# Substitutions in a minibinder directed at a SUKH-4 immunity protein

The target is the SUKH-4 immunity protein of Actinocatenispora thailandica.

Target sequence: MFLANEGLPEQDLLVEYCDWQNVSSIDIGSNSFLSIGNAGDEILGIDTTTARVVAISRIDADIAYIASSVITFAALLEAFTRRYPFLPDKSGPDGFVHAADEFKSELQRIDASALSEDPGFWNDLLMDISIGDYCE

Starting binder sequence: SFVQKAKNAYMALAILVAIQVVQEGKTDDPDKQVEEVLKRAKEAGKNAYPDFTEEEKEKLFEKLVEIIKQLQ

A model of the two together, with the target as the first chain:
Amino acid sequence: MFLANEGLPEQDLLVEYCDWQNVSSIDIGSNSFLSIGNAGDEILGIDTTTARVVAISRIDADIAYIASSVITFAALLEAFTRRYPFLPDKSGPDGFVHAADEFKSELQRIDASALSEDPGFWNDLLMDISIGDYCE
Amino acid sequence: SFVQKAKNAYMALAILVAIQVVQEGKTDDPDKQVEEVLKRAKEAGKNAYPDFTEEEKEKLFEKLVEIIKQLQ
């Protein structure tokens, strides 16, 4: 058991889980995924071989890394939830950049691979935070 | 609803656990694998364990068996 009795966060801003009865499989080439919800406009999926959590593009089926495991996924979502709203800690535009940098440091500590893709799920989120899109 | 969101999150957790249980390979009996999945997922989520009805528990078990068979 890896989740310290807390389970998966029910976060609505980054992910939304589908009705549990509607979980379905998706094959992309030789790779198989279980669709468990949405990550923004993309499919929130689990790679059935690696247990990685991914976002799958509905347009071209491109795969973006989210998390290496259930524990890592939960920890990354909790880190976002705990910090939201991302408010500037000082006046001017640097305040949002600083908030994004603090979150970036925590993401790297939780999952060393979280920022390996640029553009990527977490790097795109960090950019949005740094320009004030998650301050409300 | 809040109750429905908790059930959906629980299922996502159960699926991640199911992949681990299948990969461990301690049994190839899908029913026993799902029993282990539900045990682990309940322990992992006990602060947010959803109130499944008895009908929903049966459907959850059957859905997880279906998924487990796909993972094998």

All structures and effects on binding described here are computational predictions, not measurements.

1. If K5R+L16F is engineered into the binder, the target is predicted to find it a tighter partner. Both positions lie in helix 1. F16 keeps the leucine's contacts with target I46 and V70 and also reaches L8 and V53, whereas R5 only grazes target E10 and D12, losing the lysine's salt bridge to D12. Fuller hydrophobic packing may explain the gain, although neither substitution is tested alone. This variant becomes the parent sequence.

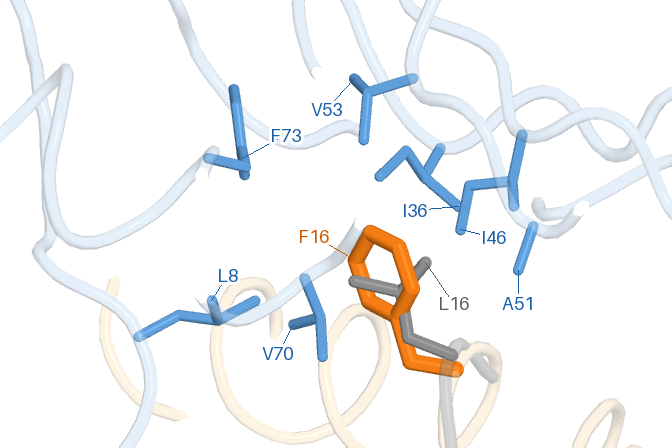
Binder L16F beside target L8, I46, V53 and V70, with the old side chain gray, the new one orange and target residues blue. Dashes in these pictures mark polar contacts in a single prediction; the text counts only contacts that most of the models share.

2. With R5M+N47H+L60E, the modelled hold on the target loosens greatly, and the parent sequence is kept. The variant cannot be placed reliably on the target. In the parent, loop residue N47 hydrogen-bonds to target N5 and E6, and L60 in helix 3 rests against target W20. A carboxylate is probably a poor replacement for leucine beside that ring, but the other substitutions may contribute.

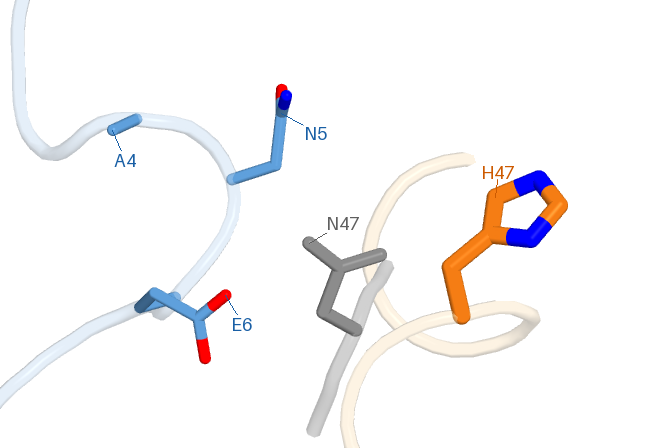
Binder N47H, overlaid on the parent's pose, near target A4, N5 and E6.

3. Variant F16Q+E58K is predicted to be strongly affinity-lowering and is set aside. The binder shifts, and Q16 lies against target V70 and I71 without the phenylalanine's contacts to L8, I46 and V53. Binder N8 loses its hydrogen bonds to the backbone of target Y17 and C18, while position 58 in helix 3 has no lasting contact before or after. The loss may reflect this particular pose and cannot be assigned to either substitution.

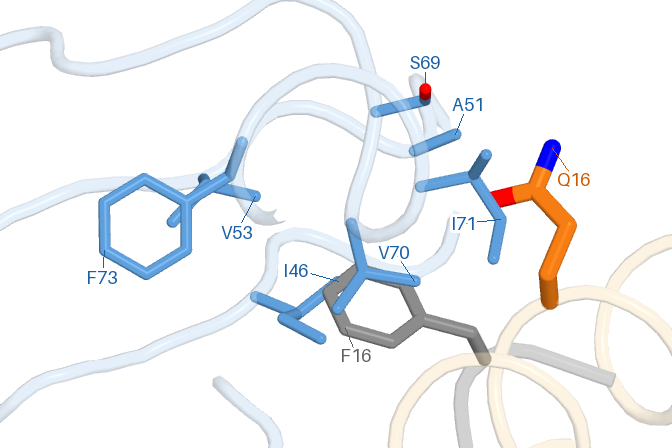
Binder F16Q among target I46, V53, V70 and I71.

4. If F16M+Q23Y is introduced, the binder is expected to be a much looser partner. M16 touches target V70 and I71 but gives up L8, I46 and V53. Further along helix 1, Q23 hydrogen-bonds to the backbone of target T48 and T49, whereas Y23 finds no stable contact. Losing these bonds together with some hydrophobic packing plausibly accounts for the result. The parent sequence stands.

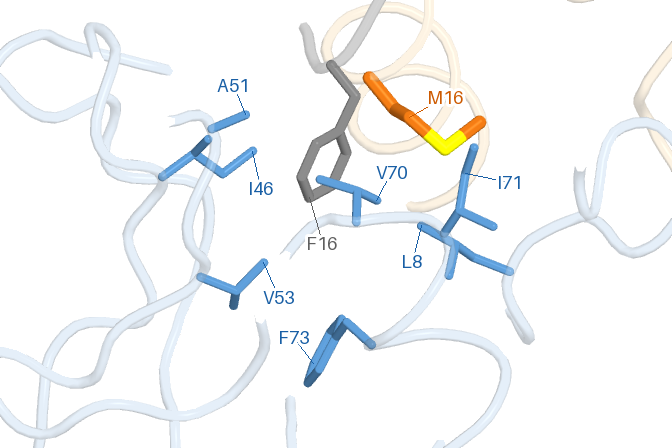
Binder F16M with target L8, I46, V53, V70 and I71.

5. With F16Q+K32E+I68V, the predicted hold on the target tightens, and this variant becomes the parent sequence. The binder shifts, and Q16 trades the phenylalanine's broader packing for contact with target V70 and I71, now including hydrogen bonds to their backbone. Binder A12, L13 and I19 gain contacts with target V70, I71 and A51, respectively. Satisfying the glutamine's amide may distinguish this result from step 3. Positions 32 (helix 2) and 68 (helix 3) make no persistent contact before or after, so their part is unexplained.

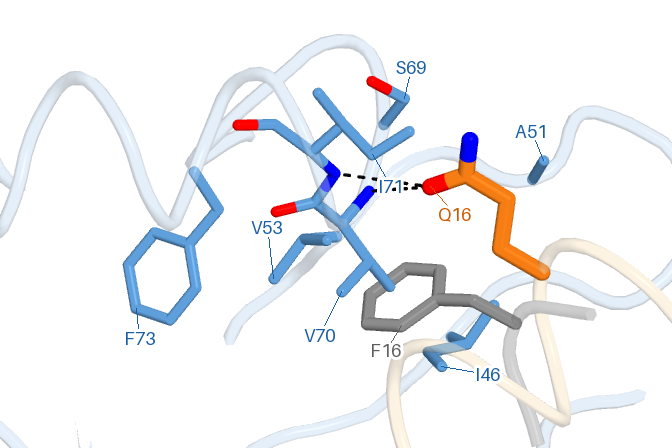
Binder F16Q near target S69, V70, I71 and F73.

6. Variant M11L+I67V is computed to be affinity-lowering and is not retained. L11 in helix 1 keeps the methionine's contact with target W20 and adds V23. In helix 3, I67 brushes target V23 and L34, and V67 only the latter. Binder N8 gains a hydrogen bond to target D19 but loses those to the backbone of C18 and W20, which may outweigh the added packing.

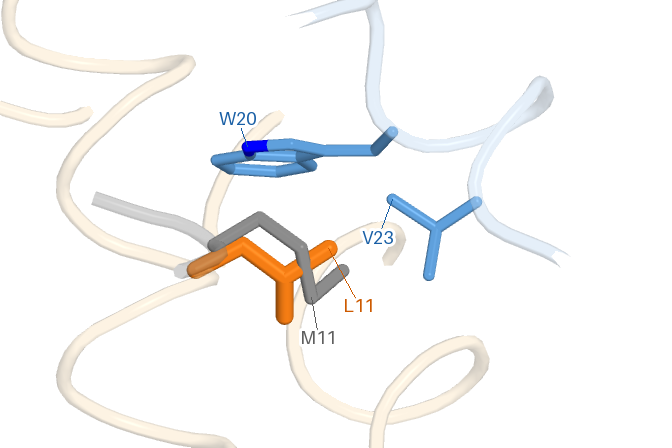
Binder M11L beside target W20 and V23.

7. If F2K+R5F is built into helix 1, the target is predicted to find the binder an essentially unchanged partner. Position 2 exchanges its contact with target G7 for a glancing one with E10. Position 5 loses the salt bridge to target D12 and the hydrogen bond to G7 that arginine makes in this parent, and instead lies against L8, P9, E10 and Y17. Aromatic packing may compensate for the polar interactions. The parent sequence is kept.

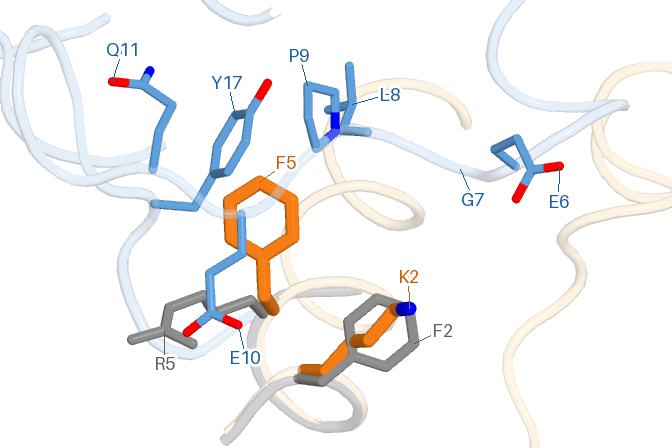
Binder R5F and F2K with target G7, L8, P9, E10 and Y17.

8. With K7F+Y10M+K59Y, the computed hold loosens sharply, and the variant is dropped. No dependable model of the complex emerges. In the parent sequence, K7 and Y10 of helix 1 only skim target W20 and L3, respectively, while K59 of helix 3 lies against W20. New aromatic rings might crowd that tryptophan, but there are no contacts from which to confirm this.

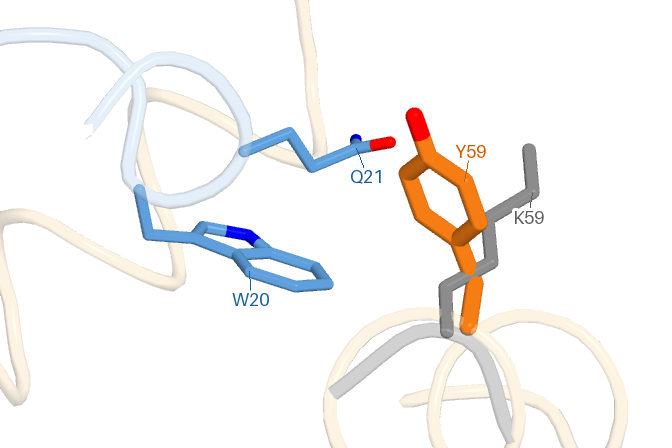
Binder K59Y, overlaid on the parent's pose, beside target W20 and Q21.

9. Variant A9I+A12M+F52W is modelled as strongly affinity-lowering and is not carried forward. In helix 1, M12 adds target I36 and F73 to the alanine's contacts with Y17 and V70, but position 9 loses target E6 and Y17. Loop position 52 parts from target W20. The binder moves, and its N8 disengages from target C18 and D19, suggesting that this closely fitted face has little room for larger side chains.

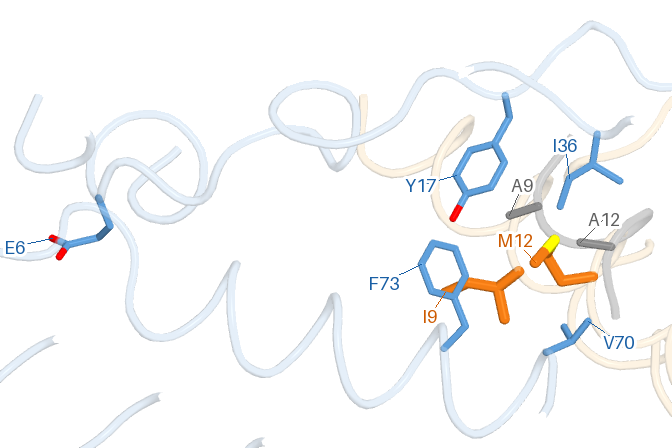
Binder A12M and A9I with target E6, Y17, I36, V70 and F73.

10. If I19W+A48V+F52N is introduced, the target is expected to find the binder a looser partner. In helix 1, I19 contacts target T48 and A51, whereas W19 lies along T49, T50 and A51 and hydrogen-bonds to the backbone of T48 and T49. However, loop positions 48 and 52 lose target L3 and W20, respectively, the pose changes, and binder R5 loses its salt bridge. These losses appear to exceed the local gain, and the parent sequence remains.

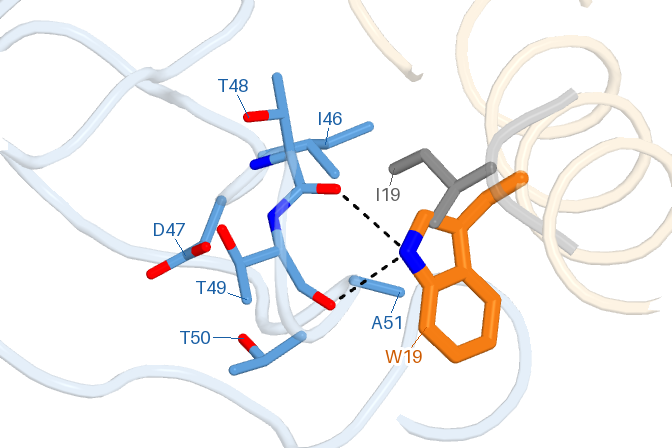
Binder I19W beside target T48, T49, T50 and A51.

11. With A6Q+A48M+Y49I, the predicted hold is about the same. In the parent sequence, A6 of helix 1 grazes target E6 and G7, while loop residues A48 and Y49 touch target L3, the tyrosine only faintly. None of the replacements keeps a steady contact, which suggests that these peripheral interactions contribute little. The substitutions are not adopted.

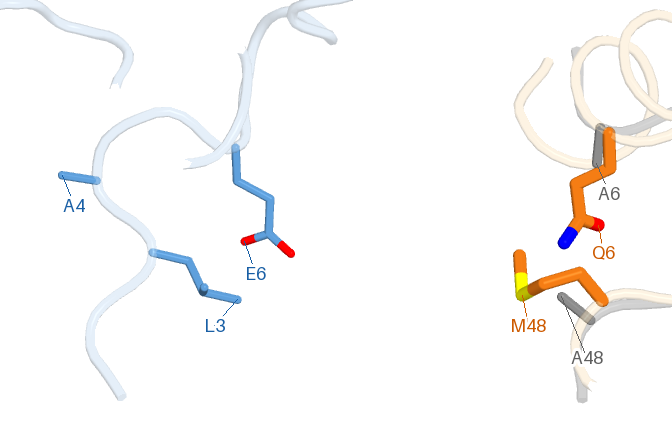
Binder A48M and A6Q near target L3, A4 and E6.

12. Variant F2G+I15M+Q16E is predicted to be roughly affinity-preserving. Position 2 loses target G7, and M15, midway along helix 1, retains target V23 and L34 but not I46. E16 no longer packs against target I71, yet still hydrogen-bonds to the backbone of V70 and I71. Preserving these bonds and a hydrophobic residue at position 15 may be sufficient. The parent sequence is retained.

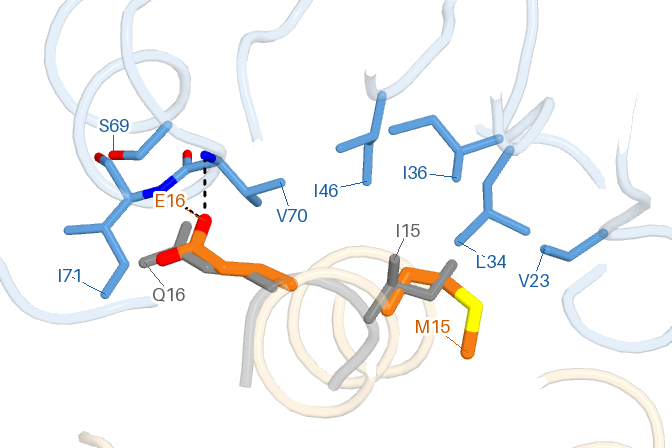
Binder Q16E and I15M with target V23, L34, I46, V70 and I71.

13. If L13V+I15W is engineered into helix 1, the binder is modelled as a far looser partner. L13 rests on target F2 and I71, whereas the shorter valine only brushes L3 and V70. W15 keeps target V23 and L34 but exchanges I46 for I36, and binder Q16 loses its hydrogen bond to target I71. Too little bulk at one position and too much at the other may unseat the helix. The variant is discarded.

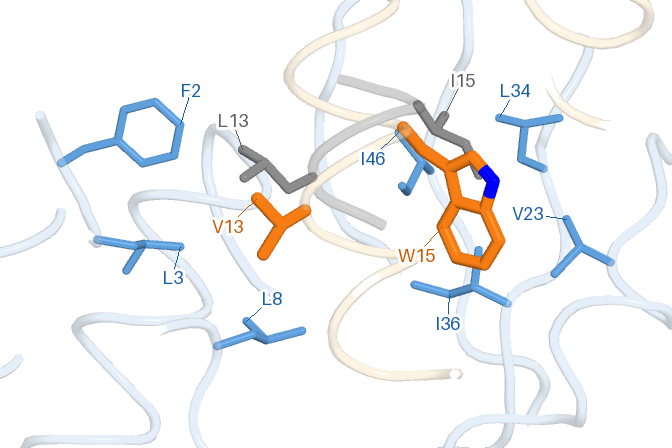
Binder I15W and L13V among target F2, L3, V23, L34, I36 and I46.

14. With F2E+R5Y+A48D, the expected hold on the target is essentially unchanged, and the parent sequence stays. E2 and D48 give up contacts with target G7 and L3, respectively. Y5 replaces the arginine's interactions with target G7 and D12 by packing against Y17. As in step 7, an aromatic residue seems able to stand in for the salt bridge.

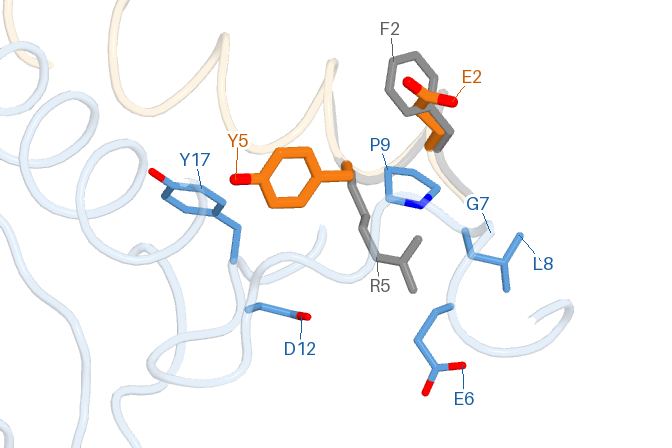
Binder R5Y and F2E near target G7, D12 and Y17.

15. Variant M11E+L13M is computed to be strongly affinity-lowering and is rejected. Its position on the target is too uncertain to show new contacts. In the parent sequence, M11 lies against target W20, and L13 against target F2 and I71. Burying a charge beside the tryptophan is a plausible cause, echoing L60E in step 2, although neither glutamate is tested alone.

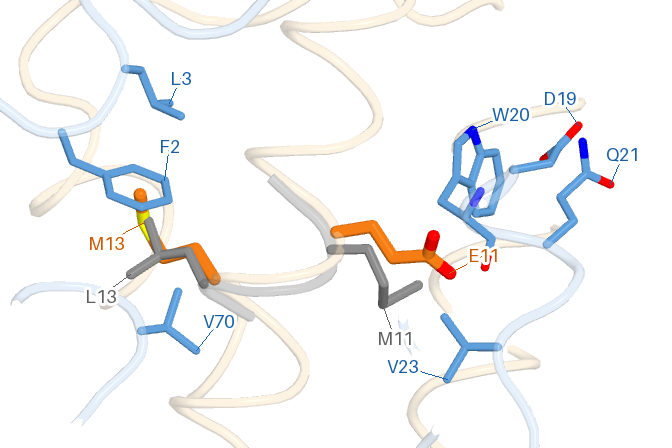
Binder M11E and L13M, overlaid on the parent's pose, near target F2, W20, V23 and V70.

16. If L13P+A48L is introduced, the target is predicted to find the binder a much looser partner. P13 touches target V70 instead of F2 and I71, and position 48 loses target L3. Binder N8, A12 and I15 also lose interactions with target C18, Y17 and V23, respectively. Because position 48 tolerates change in steps 11 and 14, the likelier cause is proline, which lacks the backbone NH needed within a helix. The parent sequence is kept.

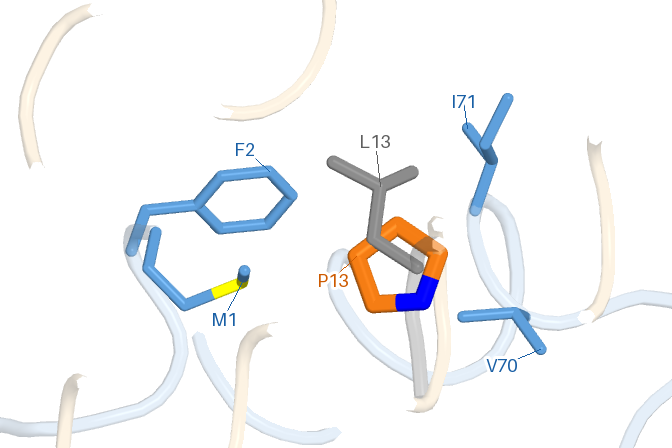
Binder L13P with target M1, F2, V70 and I71.

The best design is the variant from step 5, which differs from the start by K5R+L16Q+K32E+I68V. It is predicted to bind far better than the starting binder, and its interface is modelled with confidence.

Final binder sequence: SFVQRAKNAYMALAIQVAIQVVQEGKTDDPDEQVEEVLKRAKEAGKNAYPDFTEEEKEKLFEKLVEIVKQLQ

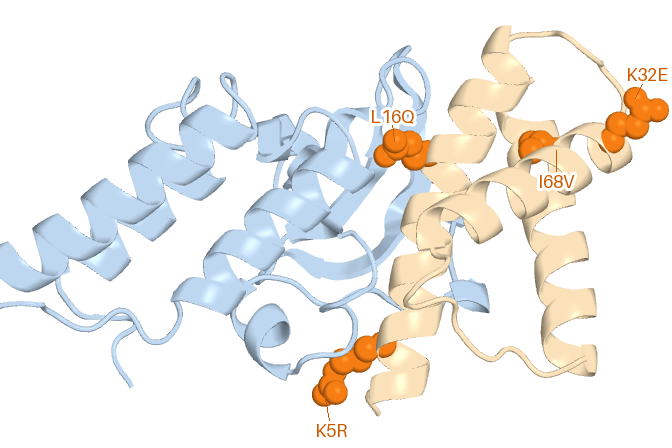
The final complex, with the target pale blue, the binder pale orange and the side chains that differ from the start as orange spheres.

The predictions favor an interface carried by binder helix 1, with polar side chains that hydrogen-bond to the target's backbone: N8 to target C18 and W20, Q23 to target T49, and glutamine or glutamate at position 16 to target V70 and I71. The glutamine at 16 depends on context, since it accompanies a gain in the pose where it forms these bonds and a large loss in one where it does not. Between these anchors, the favored binder has small residues at 9 and 12 against target Y17, and medium-sized aliphatic residues elsewhere: L13 against target F2 and I71, I15 against target V23, L34 and I46, and I19 against target T48 and A51.

The models also favor surrounding target W20 with the hydrophobic binder residues M11, F52 and L60, flanked by E56 and K59, while binder K63 bonds to the backbone of target Q21 and V23. Binder position 5 accepts arginine or an aromatic residue, and positions 2, 6, 48 and 49 appear permissive. Because substitutions are tested in groups, what to avoid is an inference: negative charge at 11 or 60, added bulk around target W20 or at binder 9, 12, 15 and 19, loss of the hydrogen bonding at 23, and a short side chain or proline at 13.